A lysine stands out among the tyrosines and aliphatic side chains of this binding site, a positive charge on a largely oily surface. It belongs to the target, an ACB domain-containing protein from Amniota, whose sequence here may cover just one domain.

Target sequence: MAEPGCGAQFQAAVRVIQGLPRSGSYRPSYEEMLRFYSYYKQATAGRCQEPRPGFWDPIGRYKWDAWHSLGRMSKEEAMAAYVAEMKKVAQKIIDTVRPDETTQEMFRYFEPLYEVIRDMPRPPDAFFRRAGGEWGRVPALSP

Starting minibinder, 64 residues: EEEEEMSDEEEEYAKKLLKQFENGEFPDYLIRKFYKEGLSAEAIEFEFELAKEILKRILKKRSQ

Structure prediction before any mutation:
């Protein structure tokens, strides 16, 4: 059973990162967002060959610096780096975020990745046992 | 190590822009740029979230 190529994995990861709800339980950090941006630019446009924006465009300067720092990283390497960053983010969420309904919904956005990226970190089944919002708050309920 | 310092006028512009972004008010020129680049609505949202975080970082560094 062959895993899809890095291009297909990259596109799936891009759709997930860009599609995450703004009000969800996870938002990428500044550093994570800038890494995703830089790998995306390198993967789609290749090595940065544009001049650094002037001081009047500080947003552009930060974006340029991140892209330019990747140097001669190939498009395929950038695609793989994007996917690797996605795996790191997924693992971080699993390790640090408490399971609740909003986290479960967020991981539903990740479901397409599991089909194309065999080693994508997956939340434990415990994240989903509480789909009704009943986890740990109704001890008087019943077994 | 030497780096360009943001002027008081540039800082005030960055503060105004960040406040606009936090209110969901995005500059028309950026919206037009992203449309010309063919970005999807989701990609545009990502770009604005990134821009907002960059502005927060710039202003945080200036206040130090």
């Amino acid at each position: 059973m062959a895993e899809p190529g890095c291009g297909a994995q990259f596109q799936a990861a891009v759709r997930v990162i860009q599609g995450l709800p703004r009000s969800g339980s996870y938002r990428p950090s500044y550093e994570e967002m800038l890494r995703f941006y830089s790998y995306y630019k390198q993967a789609t446009a290749g090595r940065c060959q544009e001049p650094r924006p002037g001081f009047w465009d500080p947003i552009g300067r930060y974006k340029w610096d991140a892209w330019h720092s990747l140097g001669r990283m190939s498009k395929e390497e950038a695609m793989a780096a994007y996917v690797a960053e996605m795996k790191k983010v997924a693992q971080k969420i699993i390790d640090t975020v408490r399971p609740d309904e909003t986290t479960q919904e967020m991981f539903r956005y990740f479901e397409p990745l599991y089909e194309v990226i065999r080693d994508m970190p997956r939340p434990p089944d415990a994240f989903f046992r509480r789909a009704g919002g009943e986890w740990g708050r109704v001890p008087a309920l019943s077994p | 190590e030497e780096e360009e310092e943001m002027s008081d006028e540039e800082e005030e512009y960055a503060k105004k822009l960040l406040k606009q972004f936090e209110n969901g008010e995005f500059p028309d020129y950026l919206i037009r740029k992203f449309y010309k680049e063919g970005l999807s609505a989701e990609a545009i949202e990502f770009e604005f979230e990134l821009a907002k975080e960059i502005l927060k970082r710039i202003l945080k560094k200036r206040s130090q």

Every structure here is predicted, and every verdict on binding is computed from those models rather than measured. Each mutant is made from, and compared with, the best design so far, called the template. Edited residues are the binder's, and the partners they touch are the target's.

Problem: What follows from E12→K and F46→W? E12 has no steady partner, while F46, in the binder's third helix, rests against target I17, Q18 and M33.

Solution: Little change is expected, so the template stays. W46 hydrogen-bonds to the backbone of Q18 and L20 and keeps M33 but leaves I17. The gains and losses may cancel.

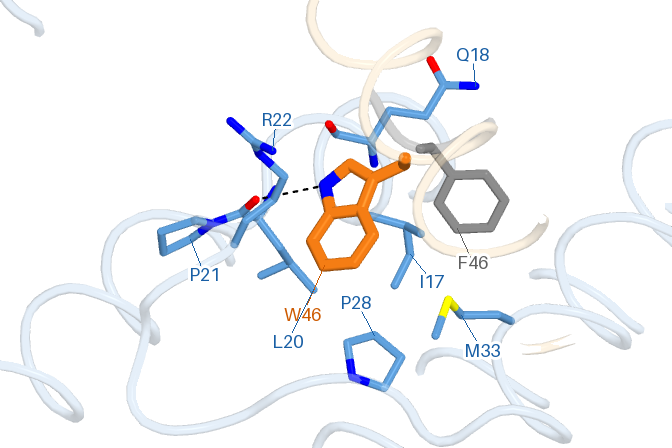
F46→W, with the old side chain gray, the new one orange, and target residues including I17, Q18, L20 and M33 blue. Throughout, dashed lines are the polar contacts of just the one model drawn; the discussion ignores those that don't recur across predictions.

Problem: E4, in the first helix, lacks a steady contact, and I58, in the third, touches P58 and Y62. How do E4→R and I58→V fare?

Solution: The pair is predicted to be neutral and is not kept. R4 reaches F55, while the shorter V58 retains only Y62, suggesting some tolerance for trimming here.

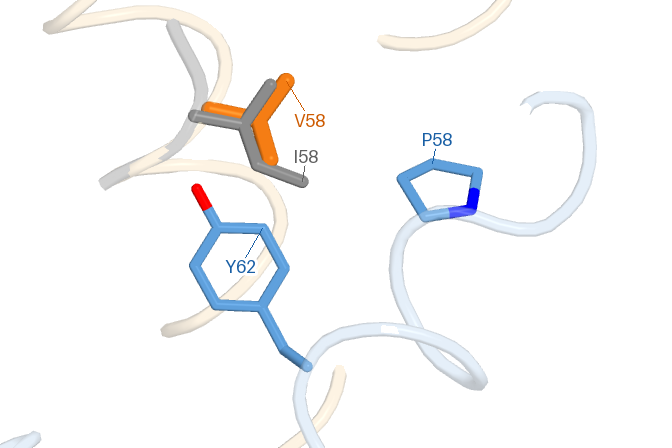
I58→V beside target P58 and Y62.

Problem: What if E4→F changes that same free position while F46→K replaces the ring lying against I17, Q18 and M33?

Solution: This is expected to hurt badly, and no reliable bound arrangement emerges. A likely cause is the exchange of an aromatic ring for a charge on a hydrophobic patch.

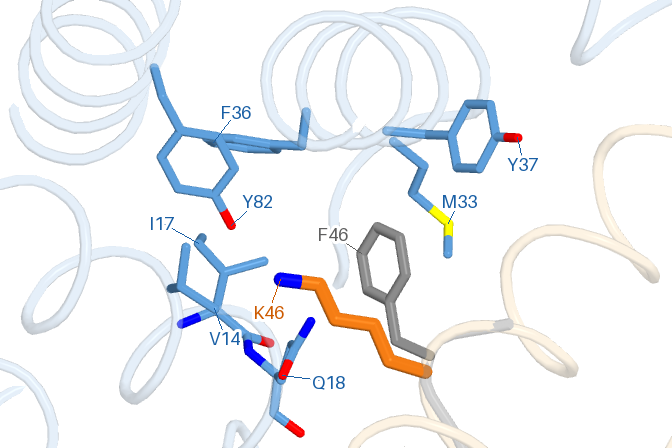
F46→K overlaid on the template's pose, near target I17, Q18, M33 and Y37.

Problem: In the third helix, A51 meets I59 and K61 grazes Y62. What do A51→V and K61→R do?

Solution: They are expected to hurt. V51 still meets I59 and R61 hydrogen-bonds to Y62, but binder E10 and E45 lose their packing against F55 and R22, respectively. Branched valine may suit this helical position poorly.

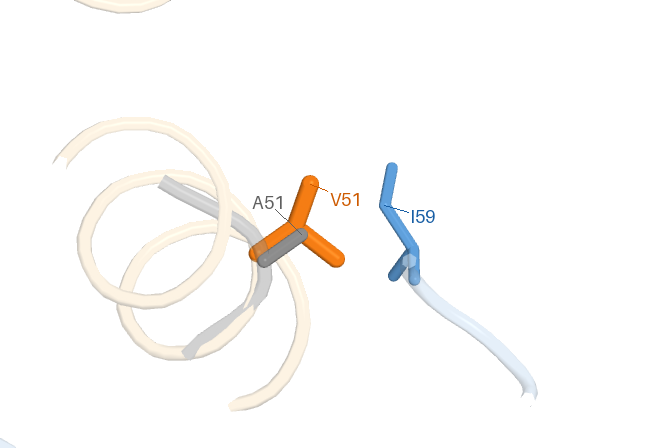
A51→V next to target I59.

Problem: How does F46→K, at the patch around M33, combine with I58→T, where isoleucine covers P58 and Y62?

Solution: The combination should hurt severely, leaving the binder without a dependable placement. Both edits remove hydrophobic surface, though this repeat result with K46 points toward the missing ring.

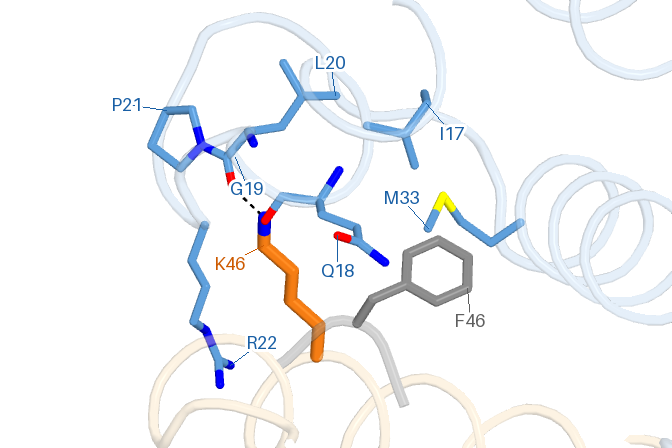
F46→K among target I17, Q18, R22 and M33.

Problem: Loop residue S40 brushes Q18, and L50, in the third helix, nestles among M33, L34 and Y37. What comes of S40→T and L50→A?

Solution: The edits are expected to hurt greatly, and the model cannot place the binder with confidence. Alanine is probably too small to fill leucine's space.

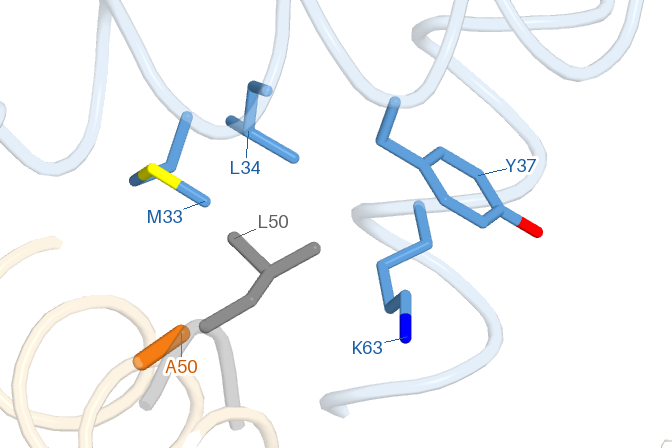
L50→A facing target M33, L34, Y37 and K63.

Problem: Along the third helix, E53 leans on Y30, and I58 on P58 and Y62. What is the effect of E53→W and I58→Y?

Solution: The prediction is that they hurt a great deal. W53 touches Y30 and E31, and Y58 adds R61, but the binder shifts and its F46 leaves I17 and M33. The bulkier rings may lever the helix out of its seat.

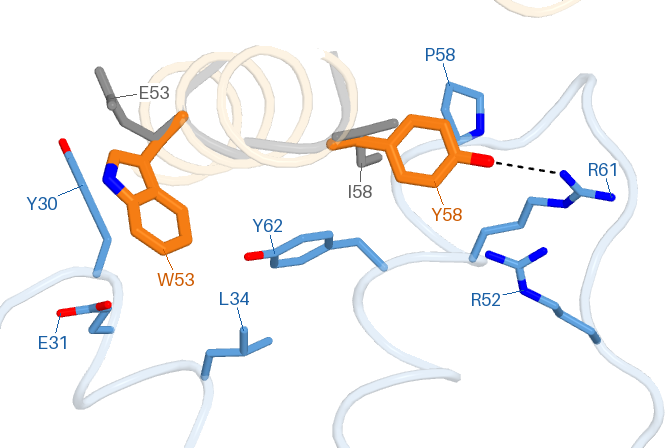
I58→Y and E53→W near target Y30, E31, P58, R61 and Y62, with the template overlaid on the mutant's pose.

Problem: E10, in the first helix, lies against F55, and A43, in the third, just reaches Q18. Where do E10→Q and A43→G lead?

Solution: They are expected to help, and this mutant becomes the template. Q10 stays against F55 and hydrogen-bonds to its backbone, while the backbone of G43 bonds to Q18, although some packing against target I17 and R22 goes. Glutamine can donate a hydrogen bond where glutamate cannot, and glycine may allow a closer approach, so either could be responsible.

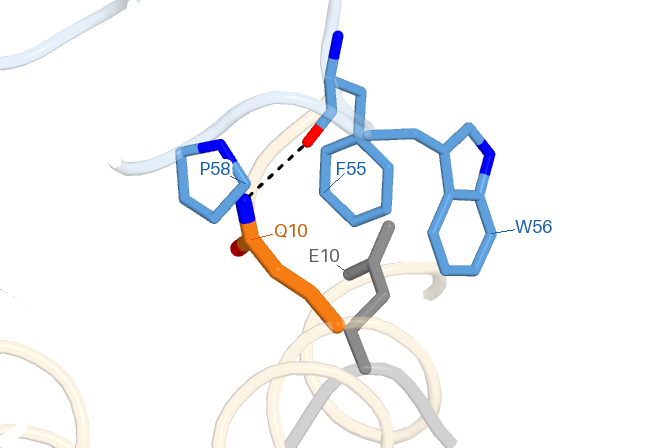
E10→Q alongside target F55, W56 and P58.

Problem: On the third helix, E45 forms a salt bridge with R22, while E53 forms one with R27 and touches Y30 and M33. What about E45→V and E53→Q?

Solution: No real difference is expected, and the template stands. V45 rests on R22 and Q53 on Y30. The lost salt bridges may be worth little, as is common near solvent.

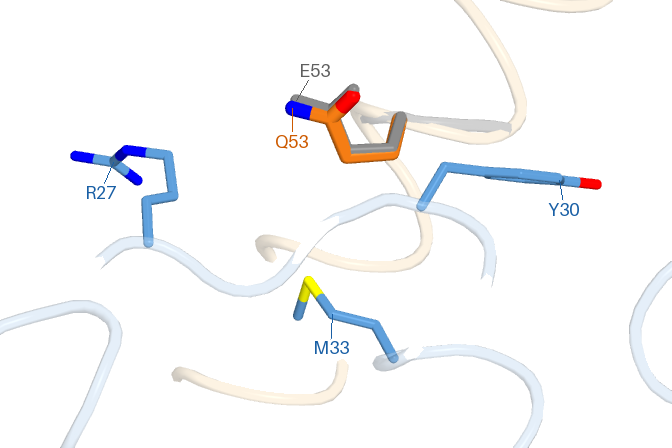
E53→Q with target R27, Y30 and M33.

Problem: G43 bonds to Q18, and L50 sits against M33, L34 and Y37. How does the design respond to G43→R and L50→H?

Solution: These edits should hurt heavily, with no convincing complex predicted. Arginine may crowd Q18, and polar histidine may be a poor match for leucine's oily surroundings.

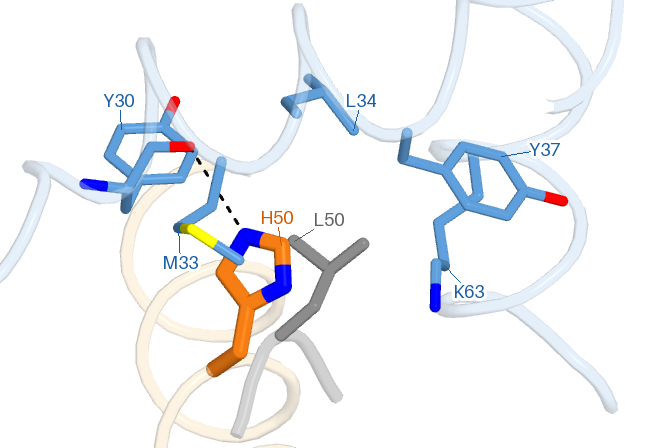
L50→H amid target M33, L34, Y37 and K63.

Problem: In the third helix, E49 pairs with R27, and I54 contacts Y30, I59, Y62 and K63. What do E49→I and I54→M bring?

Solution: Together they are expected to hurt. I49 trades the salt bridge for P21 and M33, M54 keeps the same neighbours, and binder E53 leaves Y30. The lost charge pair or methionine's flexibility could be the cost.

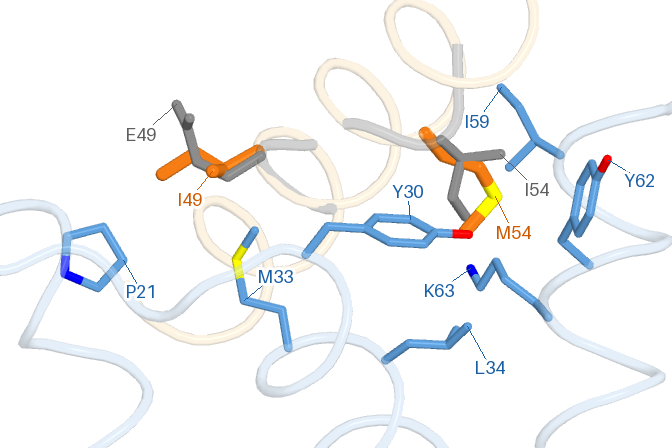
I54→M and E49→I against target P21, Y30, M33, I59, Y62 and K63.

Problem: Near opposite ends of the third helix, E42 touches Q18 and pairs with R22, and R57 lies on Y30. What happens with E42→V and R57→W?

Solution: Predicted binding holds about level, so neither is adopted. V42 keeps Q18, and W57 spans Y30 and Y62, perhaps offsetting the lost salt bridge.

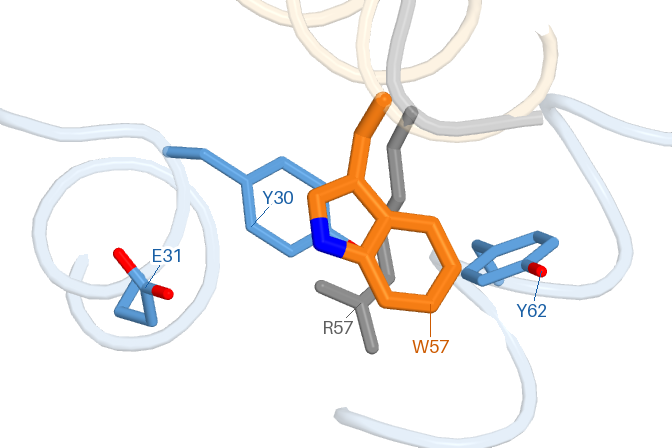
R57→W near target Y30, E31 and Y62.

Problem: E2, in the first helix, skims F55, while L50 occupies the patch of M33, L34 and Y37. How do E2→I and L50→T turn out?

Solution: They are expected to hurt sharply. I2 gains F55 and W56, but T50 loses leucine's partners and touches only K63. Extra contact at the edge apparently cannot replace central packing.

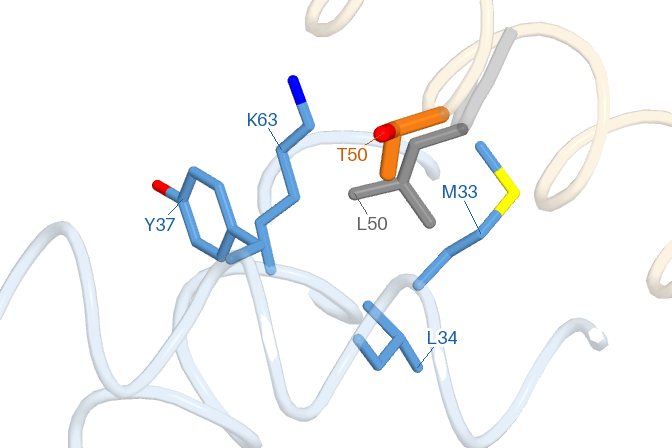
L50→T beside target M33, L34, Y37 and K63.

Problem: E9, in the first helix, grazes W56, and A51 meets I59. What results from E9→W and A51→D?

Solution: The pair should help, and both edits enter the template. W9 has no steady partner, whereas D51 keeps I59 and forms a salt bridge with K63, the site's lysine. That charge pairing is the likelier explanation, though it is not tested alone.

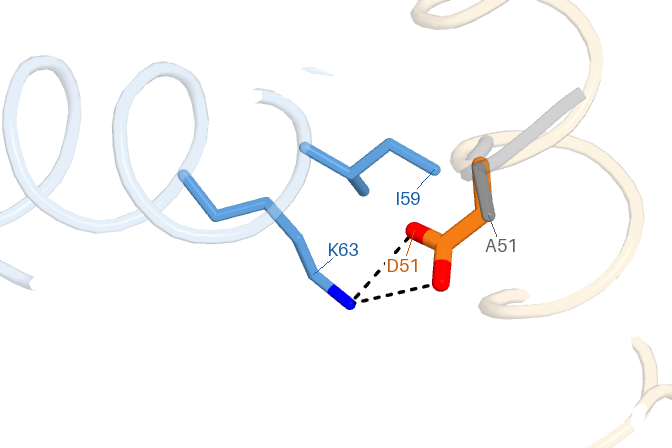
A51→D with target I59 and K63.

Problem: E42 now touches Q18, and F46 touches I17, Q18, M33 and Y37. What is predicted for E42→K and F46→W?

Solution: They are expected to hurt substantially. K42 keeps Q18, and W46 exchanges Y37 for P28 and F36. The binder shifts, its D51 losing packing against K63 and its E53 against Y30. The larger ring may displace the helix, and lysine may be unwelcome near target R22.

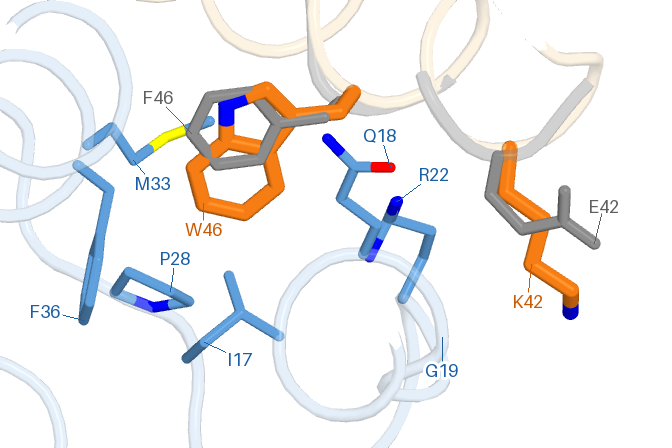
F46→W and E42→K near target I17, Q18, R22, P28, M33 and F36.

Problem: Y29, in the second helix, makes only slight contact with I59, as G43 now does with Q18. What do Y29→L and G43→A change?

Solution: The edits should hurt severely, and no trustworthy bound position appears. Such light contacts do not explain this, especially as the starting design accommodates A43.

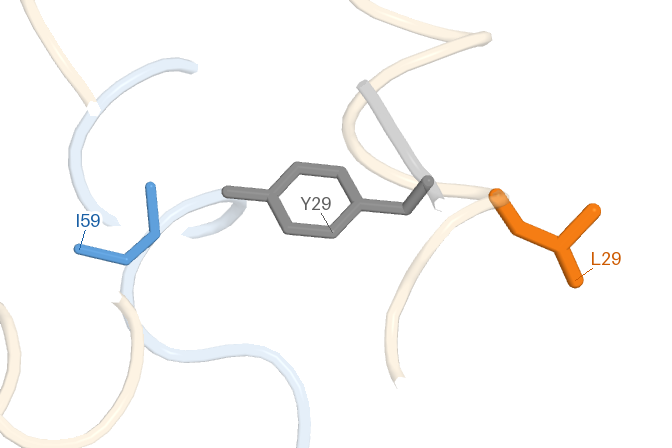
Y29→L next to target I59.

Problem: In the third helix, L55 rests on I59, while R57 lies on Y30 and pairs with E31. How do L55→A and R57→E play out?

Solution: They are expected to help and are carried into the template. A55 only brushes I59, and E57 lies along Y30 and Y62 without the salt bridge. Binder L17 now reaches I59, and W9 meets F55 and W56. The smaller alanine may let the first helix settle closer, though either edit could contribute.

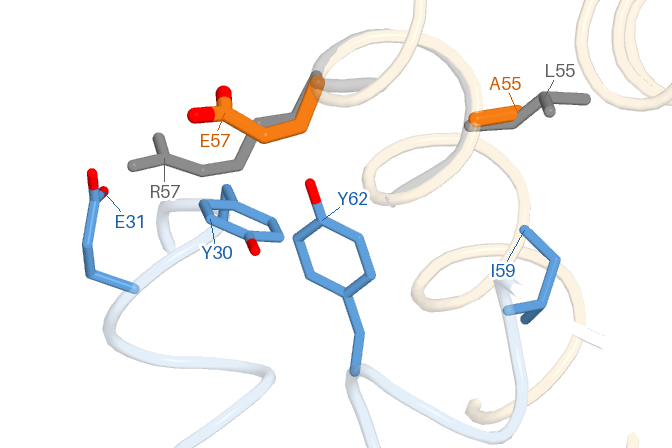
R57→E and L55→A among target Y30, E31, I59 and Y62.

Problem: E4 still lacks a steady partner, and F46 contacts I17, Q18, M33 and Y37. What comes of E4→D and F46→W?

Solution: This mutant's edits are expected to hurt, so the template stays. D4 remains free, while W46 again gives up Y37 for P28 and F36. Tryptophan, tolerated in the starting design, seems to fit this adjusted interface less well.

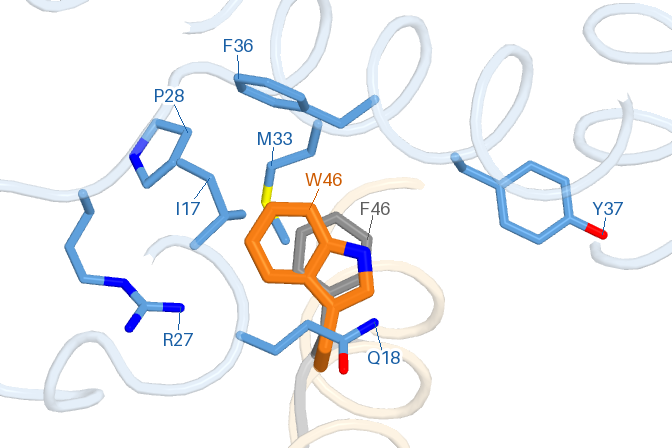
F46→W surrounded by target I17, Q18, P28, M33, F36 and Y37.

The best design overall carries E9→W, E10→Q, A43→G, A51→D, L55→A and R57→E. Its interface is modelled with confidence, and its predicted binding is far better than the start's.

Final sequence: EEEEEMSDWQEEYAKKLLKQFENGEFPDYLIRKFYKEGLSAEGIEFEFELDKEIAKEILKKRSQ

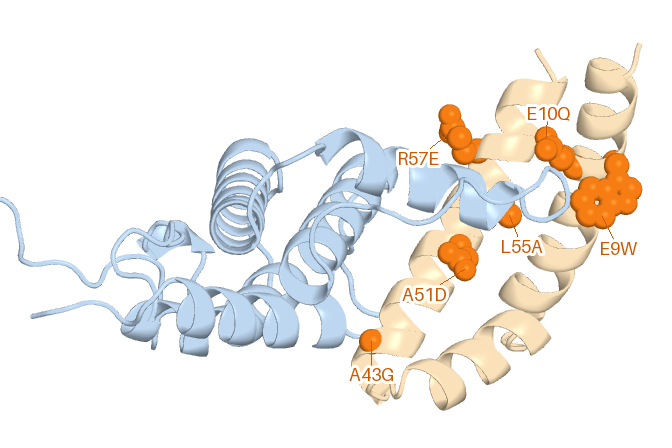
The whole final complex, with the target pale blue, the binder pale orange and the side chains that differ from the start as orange spheres.

The predictions favor a binder whose third helix carries the interface with closely fitted hydrophobic side chains: F46 against target I17, Q18, M33 and Y37, L50 against M33, L34 and Y37, and I54 against I59, Y62 and K63. Isoleucine or valine serves at binder position 58. Around this core, acidic E47 and D51 pair with target K63. The favored design also has small residues at 43 and 55, glutamate at 57, and W9 and Q10 on the target loop bearing F55 and W56. Because the edits come in pairs, their individual contributions remain inferences.

The predictions argue against small or polar residues at binder position 50 and against lysine at 46, where tryptophan is at best neutral. They also discourage large rings at 53 and 58 together, and changing Y29 and G43 together. New contacts at the rim appear worthwhile only while F46 and L50 stay seated.